The target was ImmA/IrrE family metallo-endopeptidase, from the Bacillus cereus group.

Target sequence: MGVKIRDYVMSEKSKQCISLLEDTLERLMDFPQLKQYVGDLLSIEIVENDETDTVAGRYTPARSVIKLYINQLENDATFVYVFLHEFAHHVVHMRVGLDPKYDSVKQNRAFVKEELRAESLARVLAKKLFSDVKDMAEYLKATKSNWKVLRSLWKGDTIPSYNYTYEWKVTFSSDQCRQLALAA

Starting binder, a 64-residue minibinder and the first parent: MYEYLIYKLFKKLAEKAKKNPELYKEAFDITFKEYKEDLYNISPSEFYYKVYKELKKLIKEEKK

Backbone model:
């Protein structure tokens, strides 16, 4: 009874990615709360390219499908982290839902907030459960300030310049992330 | 080069939005009006990709 993994590339690289993905899923499923979210996914699709060349992964909320565009996924740390980021979107949608807003400013804030929530959870999962993946620690260090990119898209807001940690507390507290990672 | 893979879209969009803040607001508003009835079926990355396309279009139109 596992999530379906669909290989649309059928190459040596895609076979290696699927093996890594299966190991990743097994680790997540060792934790009862995370196992529930893995079980709620319809499928994970291994695809060669994103035609726009703008994303390495995608989560489609209406169908609970994750797509991983492996032409851009150079090593194990990158592959695992991109999967964790999309998996975090899935967790956010199962816990909070998407609440479409009636005006564009609030909707922009909601979308940016979702990205921040997903990034916060993905970083905790990577650090707590996948620190043994080659170069993961270096990846997490190198990308520590990427949340500033997301904040520049926050249209017309008055949100103070909080550090990254404060926003993660608003979305998922350190305790909430720890419980999710450790069997809640 | 790890920063690039997850935030490639958002980095490109943010760079253009910083240079063109009023056009970014306009591009977001145009996209929002177009897709507001489908927002709960669309991911943030998909929505921001559409904003990015609209912003590029508006920048080109301003340059003629």
């Amino acid at each position: 009874m596992g999530v379906k993994i669909r290989d649309y590339v059928m190459s040596e690289k895609s076979k290696q990615c699927i093996s890594l993905l299966e190991d990743t899923l097994e680790r997540l499923m060792d934790f009862p709360q995370l196992k529930q979210y893995v079980g709620d996914l319809l499928s994970i699709e291994i695809v060669e390219n994103d035609e726009t060349d703008t994303v390495a992964g995608r989560y489609t909320p209406a169908r609970s499908v994750i797509k991983l565009y492996i032409n851009q996924l150079e090593n194990d740390a990158t592959f695992v982290y991109v999967f964790l980021h999309e998996f975090a979107h899935h967790v956010v949608h199962m816990r909070v839902g998407l609440d479409p807003k009636y005006d564009s400013v609030k909707q922009n804030r909601a979308f940016v907030k979702e990205e921040l929530r997903a990034e916060s959870l993905a970083r905790v999962l990577a650090k707590k459960l996948f620190s043994d993946v080659k170069d993961m620690a270096e990846y997490l260090k190198a990308t520590k300030s990427n949340w500033k990119v997301l904040r520049s898209l926050w249209k017309g807001d008055t949100i103070p310049s909080y550090n990254y940690t404060y926003e993660w507390k608003v979305t998922f507290s350190s305790d909430q992330c720890r419980q999710l990672a450790l069997a809640a | 080069m790890y920063e690039y893979l997850i935030y490639k879209l958002f980095k490109k969009l943010a760079e253009k939005a910083k240079k063109n803040p009023e056009l970014y607001k306009e591009a977001f508003d145009i996209t929002f009006k177009e897709y507001k009835e489908d927002l709960y079926n669309i991911s943030p990355s998909e929505f921001y990709y559409k904003v990015y396309k609209e912003l590029k279009k508006l920048i080109k139109e301003e340059k003629k």

All structures and binding effects described here were computed by a model; none was measured in an experiment.

The first candidate carried the mutations I6V, L9F, K19E and Y48L, and was predicted to impair binding. In the parent, binder Ile6 on helix 1 packed against target Tyr81, Val82 and His85, Leu9 against Thr54 and Val55, and Tyr48 on helix 3 against Phe111. Lys19 had no steady partner. The candidate's own contacts could not be placed reliably. Val6 and Leu48 probably offered less surface to the target than the larger residues they replaced. The parent was retained.

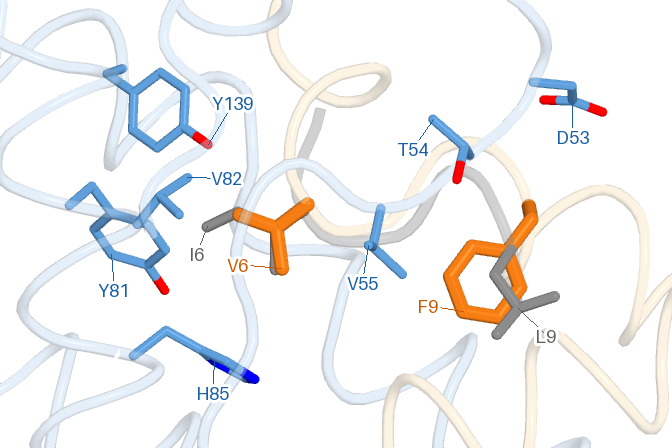
I6V and L9F near target Asp53, Thr54, Val55, Tyr81, Val82, His85 and Tyr139, with old side chains in gray, new ones in orange and target residues in blue. Throughout, dashed lines are the polar contacts of just the one model drawn; the text counts only contacts that most of the models share.

Y7L, Y24M and F32N were combined next, and predicted binding was weaker. Binder Tyr7 on helix 1 had hydrogen-bonded to target Glu119 and packed on Asn146 and Leu150. On helix 2, Tyr24 had hydrogen-bonded to Asn108 and to the backbone of Leu153, while Phe32 lay against Asp103, Ser104 and Gln107. The new contacts were not resolved with confidence. Met24 has no hydroxyl, so loss of the Tyr24 hydrogen bonds may have contributed. The parent stayed unchanged.

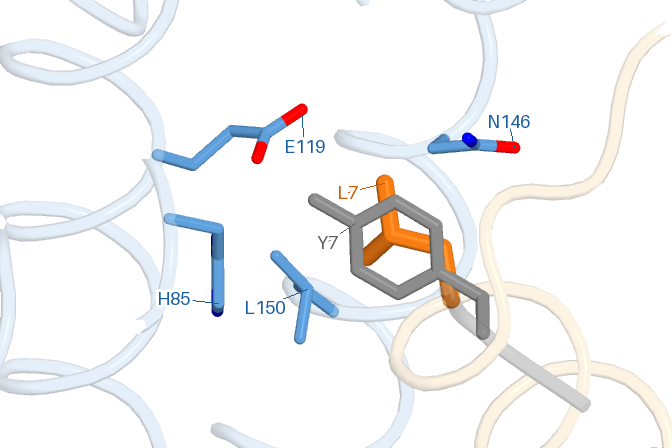
Y7L beside target His85, Glu119, Asn146 and Leu150.

A candidate with Y2F, L13M, D29S and S43H was predicted to impair binding severely. Binder Tyr2, in the N-terminal loop, had packed on target Asn75, Glu138 and Tyr139, and Leu13 on Leu153. Asp29 on helix 2 had hydrogen-bonded to Ser104 and formed a salt bridge with Lys155; Ser43 only grazed Arg58, Tyr59 and Pro61. The variant's pose was uncertain, but uncharged Ser29 could not have kept the salt bridge, a likely part of the loss. The parent was kept.

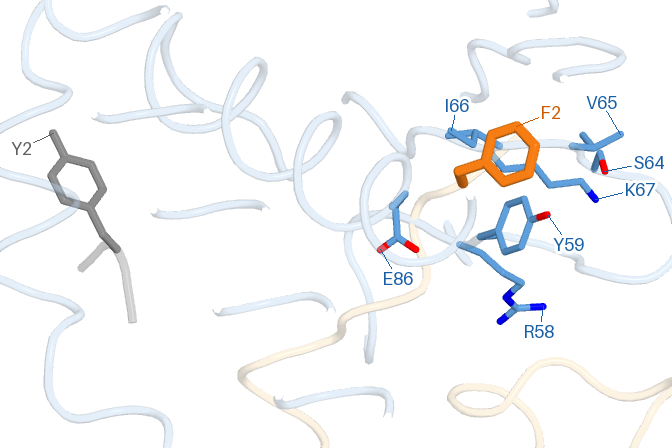
Y2F, with the variant laid onto the earlier design's pose, near target Arg58, Tyr59, Ser64, Val65, Ile66, Lys67 and Glu86.

With L9S, L13T and Y48M, predicted binding was again weaker than the parent's. The first two mutations replaced leucines on helix 1 that had faced target Thr54 and Val55 (Leu9) and Leu153 (Leu13); the third replaced the tyrosine that packed on Phe111. No reliable new contacts emerged. Serine and threonine are smaller and more polar than leucine, which may have weakened the apolar contact along helix 1. This candidate was not carried forward.

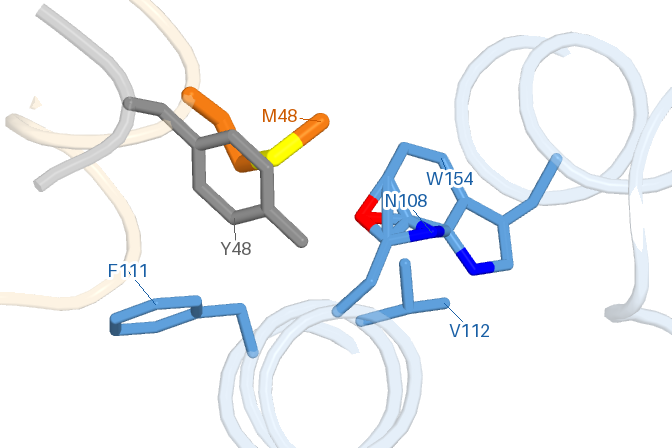
Y48M near target Asn108, Phe111, Val112 and Trp154.

K11A, A14L and Y24E together were predicted to impair binding strongly. Binder Lys11 and Ala14 on helix 1 had made only marginal contact, the former with target Val149 and the latter with Val149, Ser152 and Leu153. Tyr24 was the more engaged residue, with its two hydrogen bonds and its packing on Leu153. The candidate's interface was not confidently modelled. Glu24 brought a negative charge in place of an aromatic ring, a plausible but unisolated cause. The parent remained in place.

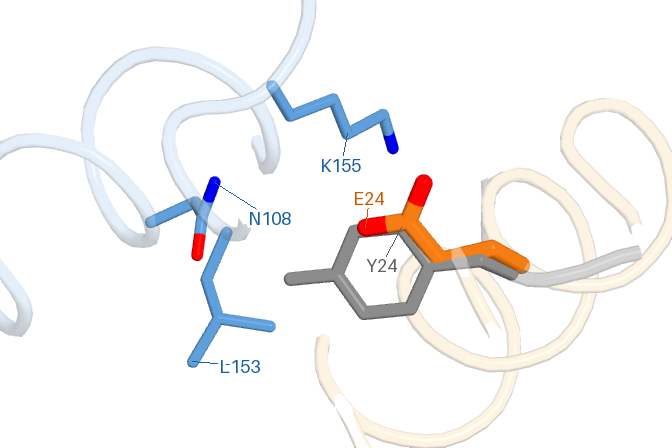
Y24E, with the variant laid onto the earlier design's pose, near target Asn108, Leu153 and Lys155.

The mutations F28Y, F32V and Y48I also gave much weaker predicted binding. Binder Phe28 on helix 2 had packed on target Asn108 and Lys155, Phe32 on Asp103, Ser104 and Gln107, and Tyr48 on Phe111. What replaced these contacts was unclear. Val32 and Ile48 both lacked the aromatic ring of the residue they replaced, which may have reduced packing; the effect of the hydroxyl added at position 28 could not be separated. The parent was unchanged.

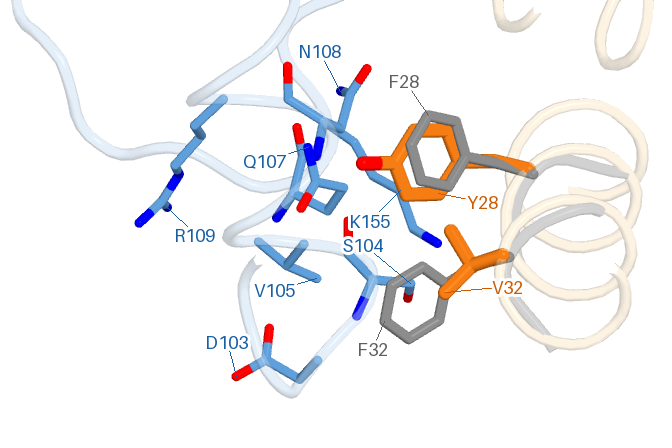
F28Y and F32V, with the variant laid onto the earlier design's pose, near target Asp103, Ser104, Val105, Gln107, Asn108, Arg109 and Lys155.

Y4F, K11R and Y48F were then tested on the same parent, and this candidate was predicted to improve binding. Binder Phe4, in the N-terminal loop, packed on target Glu74, where Tyr4 had found no steady partner. Arg11 gained a hydrogen bond to Asn146 and packed on Val149. Phe48 retained the contact with Phe111 and added Leu153, consistent with an apolar aromatic ring suiting that patch. Tyr49 lost its packing on Thr52 and Thr54, so the gain was not uniform. The three mutations were carried forward together as the new parent.

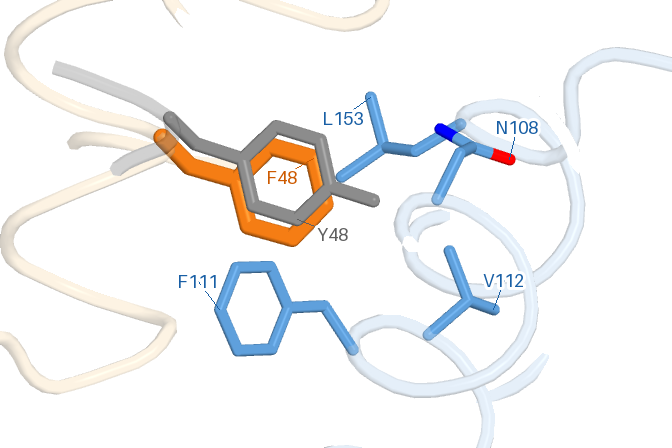
Y48F near target Asn108, Phe111, Val112 and Leu153.

On this parent, I6H, D29S and Y40E were predicted to impair binding greatly. Binder His6 hydrogen-bonded to target His85 but gave up the packing on Tyr81 and Val82. Ser29 merely grazed Ser104, without the former hydrogen bond or the salt bridge to Lys155. Glu40, in the loop before helix 3, kept its backbone pairing with Ala62 but no longer packed on Leu98 and Pro100. The lost charge pairing at position 29 probably mattered, though it was not tested alone. The parent was retained.

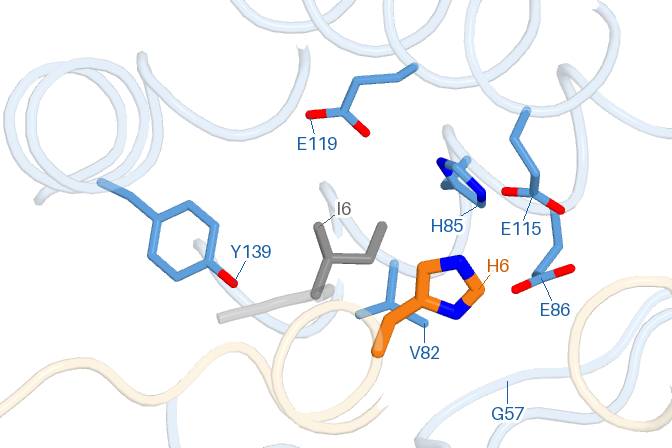
I6H near target Gly57, Val82, His85, Glu86, Glu115, Glu119 and Tyr139.

F32I, N41D and E46D produced another large predicted loss. In the parent, binder Phe32 packed on target Tyr102, Asp103, Ser104 and Gln107, and Glu46 on helix 3 formed a salt bridge with Arg58. Asn41 made only slight contact with Thr60 and Ala62. The altered interface was not confidently placed. Asp46 preserved the negative charge but was shorter, and may have reached Arg58 less well. The parent was not replaced.

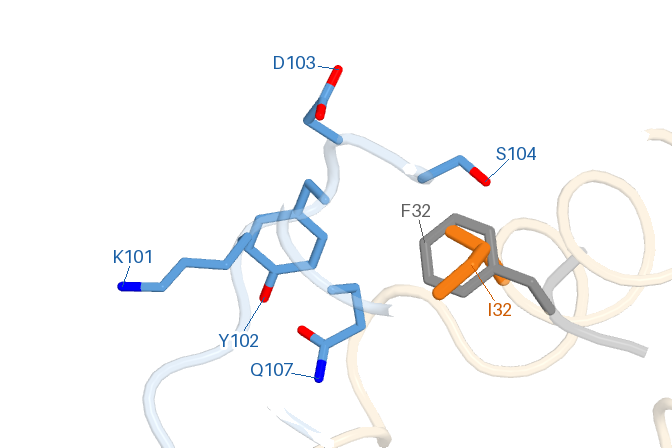
F32I near target Lys101, Tyr102, Asp103, Ser104 and Gln107.

For L13I, A14V and Y49N, predicted binding was much weaker. Binder Leu13 had packed on target Leu153, with Ala14 close by at the edge of Val149, Ser152 and Leu153. Tyr49 on helix 3 had packed on Val55. The model gave no dependable contacts for the replacements. Asn49 was smaller and more polar than tyrosine, so it probably suited Val55 less well. The parent stood.

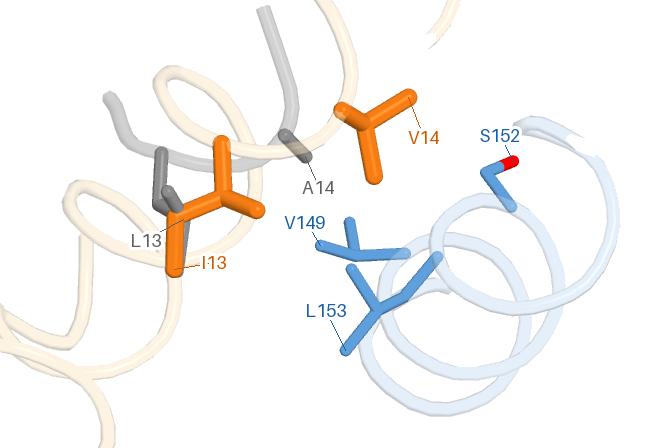
A14V and L13I near target Val149, Ser152 and Leu153.

The candidate with L9V, L13Q and F47Y was predicted to impair binding, although its edited residues stayed close to their old partners. Binder Val9 still touched target Thr54 lightly, Gln13 still packed on Leu153, and Tyr47 on helix 3 still packed on Phe111. The whole pose shifted, however: Tyr7 lost Glu119 and Phe10 lost Glu115, while Phe4 gained Ala56, Leu73 and Val82. The contacts at the mutated positions alone did not explain the result. The parent was kept.

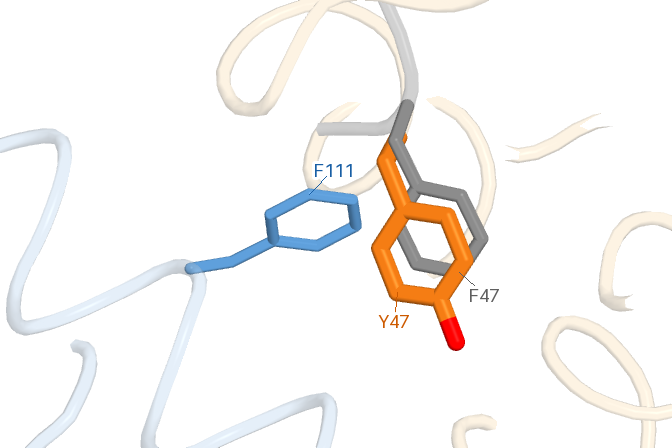
F47Y beside target Phe111.

L9T, L39N and Y49N were predicted to impair binding strongly. Binder Leu9 had been only lightly engaged with target Thr54 and Val55, whereas Leu39, in the loop after helix 2, packed on Pro100, Gln107 and Phe111, and Tyr49 on Val55. The new arrangement was uncertain. All three replacements were more polar, which probably disfavored these largely apolar contacts. The parent did not change.

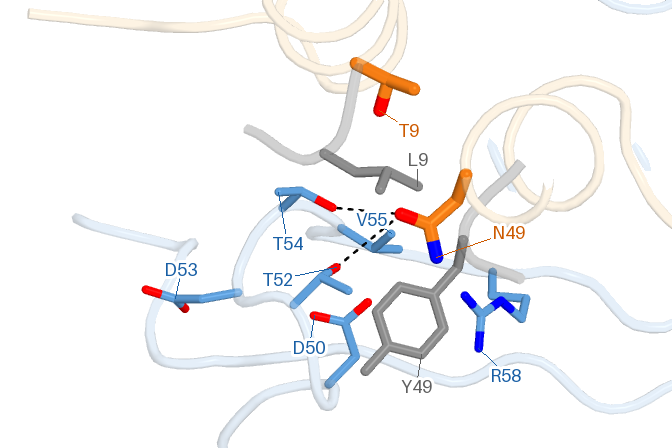
Y49N and L9T near target Asp50, Thr52, Asp53, Thr54, Val55 and Arg58.

E3D, L5P and A17K were predicted to improve binding. Binder Asp3, like Glu3, had no steady partner. Pro5, at the start of helix 1, exchanged packing on target Tyr139 for Ala56 and Gln72. Lys17, farther along that helix, hydrogen-bonded to the backbone of Ser152 and packed on Ser152 and Leu153, where Ala17 had made no steady contact. The longer side chain plausibly helped, despite loss of the Ser45 hydrogen bond to Glu115. All three mutations entered the new parent.

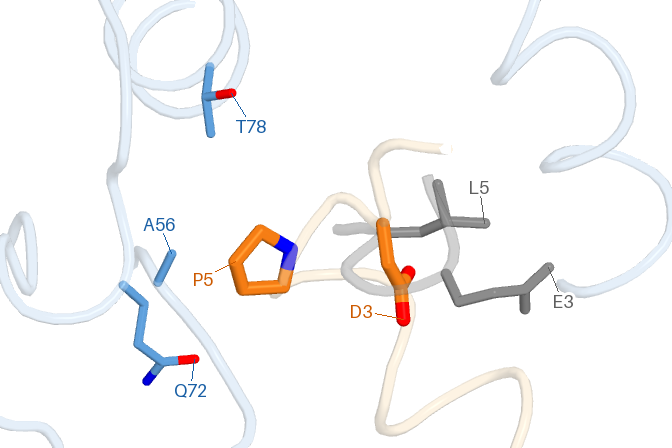
L5P and E3D, with the old binder laid onto the new pose, near target Ala56, Gln72 and Thr78.

Next came Y7M, F10L and S45T, for which predicted binding was weaker. Binder Met7 gave up hydrogen bonds to target His85 and Glu119 but packed on Asn146, Val149 and Leu150. Leu10 kept Leu153 while losing Glu115 and Leu150, and Thr45 gained hydrogen bonds to Glu115 through both backbone and side chain. The smaller, non-aromatic residue at position 10 may have cost more than the other changes returned. The parent was retained.

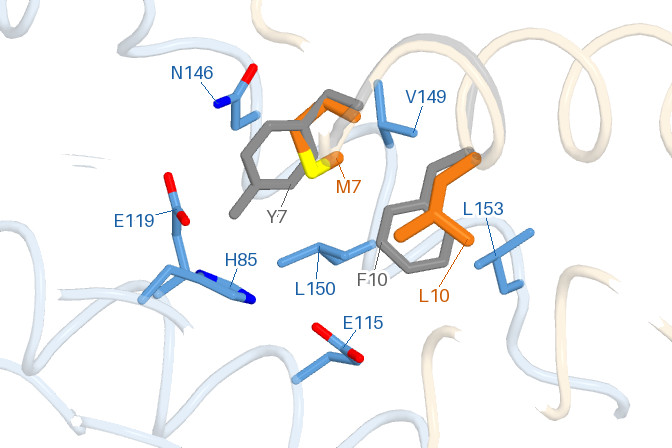
Y7M and F10L near target His85, Glu115, Glu119, Asn146, Val149, Leu150 and Leu153.

Y7M was tested again, now with L9M, Y40E and I42Y, and predicted binding was stronger. Binder Met7 made the same contacts with target Asn146, Val149 and Leu150 as before. Met9 still only brushed Thr54. Glu40 kept its backbone pairing with Ala62 and packed there, leaving Leu98 and Pro100, while Tyr42 lay lightly against Tyr59 and Pro61. Ser45 regained a hydrogen bond to Glu115. Met7's apolar side chain probably suited Val149 and Leu150, but no single mutation could be credited. All four were carried into the new parent.

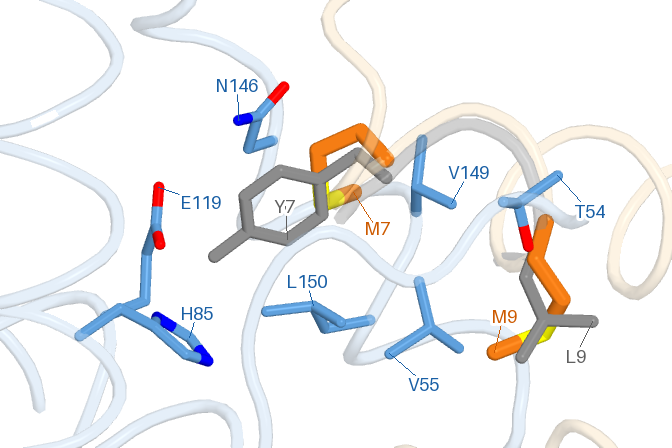
Y7M and L9M near target Thr54, Val55, His85, Glu119, Asn146, Val149 and Leu150.

I6N, F10L and K33E were predicted to impair binding. Binder Asn6 hydrogen-bonded to target Glu86 and to the backbones of Ala56 and Gly57, yet lost the packing on Tyr81 and Val82. Leu10 was left with slight contact to Val149, Leu150 and Leu153, and residue 33 had no steady partner in either form. The added hydrogen bonds apparently did not repay the lost apolar packing. The parent was unchanged.

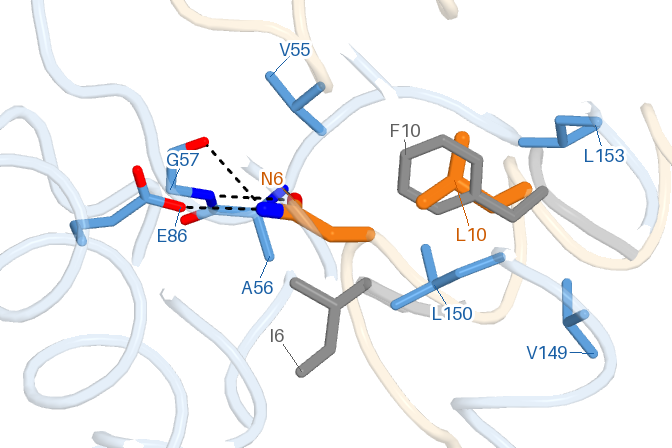
I6N and F10L near target Val55, Ala56, Gly57, Glu86, Val149, Leu150 and Leu153.

M9H, R11W and S43V were predicted to impair binding strongly. Binder Met9 had only brushed target Thr54, but Arg11 had hydrogen-bonded to Asn146 and packed on Val149, and Ser43 had packed on Tyr59. The replacement contacts were not reliably modelled. Trp11 was bulky and uncharged, and probably a poor substitute for arginine beside Asn146. The parent was not displaced.

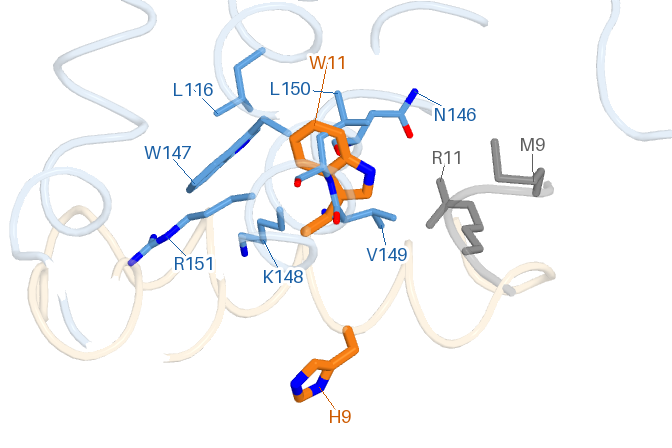
R11W and M9H, with the variant laid onto the earlier design's pose, near target Leu116, Asn146, Trp147, Lys148, Val149, Leu150 and Arg151.

The best design overall was therefore the candidate that introduced Y7M, L9M, Y40E and I42Y on top of the earlier accepted mutations. Its predicted binding was far stronger than that of the starting design.

Best binder: MYDFPIMKMFRKLAEKKKKNPELYKEAFDITFKEYKEDLENYSPSEFFYKVYKELKKLIKEEKK

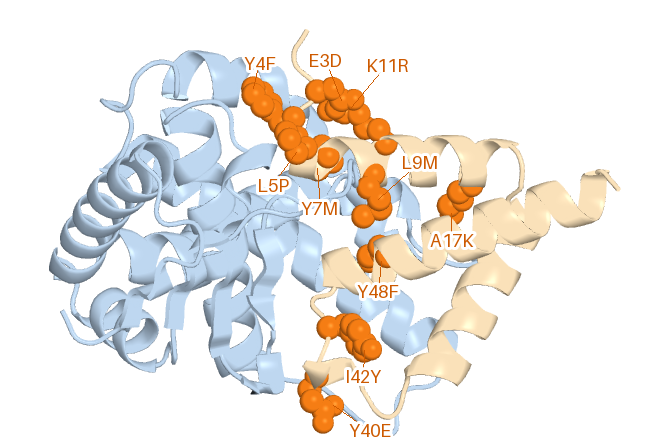
The whole final complex, with the target in pale blue, the binder in pale orange and side chains that differ from the start shown as orange spheres.

Taken together, the predictions favored a binder that presented apolar side chains along helix 1: Ile6 toward target Tyr81 and Val82, Met7 toward Val149 and Leu150, Phe10 toward Leu150 and Leu153, and Leu13 toward Leu153. Polar replacements at position 6 fared poorly even when they formed hydrogen bonds, and F10L appeared only in weaker candidates. Arg11 and Lys17 added polar contacts at Asn146 and the Ser152 backbone. On helix 2, the predictions favored keeping Tyr24, aromatic Phe28 and Phe32, and a negative charge at Asp29 to pair with Lys155. On helix 3, they favored Phe47 and Phe48 against Phe111, and Glu46 opposite Arg58. Small or polar substitutes at these aromatic positions, and loss of the charge at position 29, were best avoided. Position 40 was more tolerant: glutamate occurred in both a much weaker candidate and the best one. Because every candidate combined several mutations, these preferences remain inferences about positions, not isolated effects.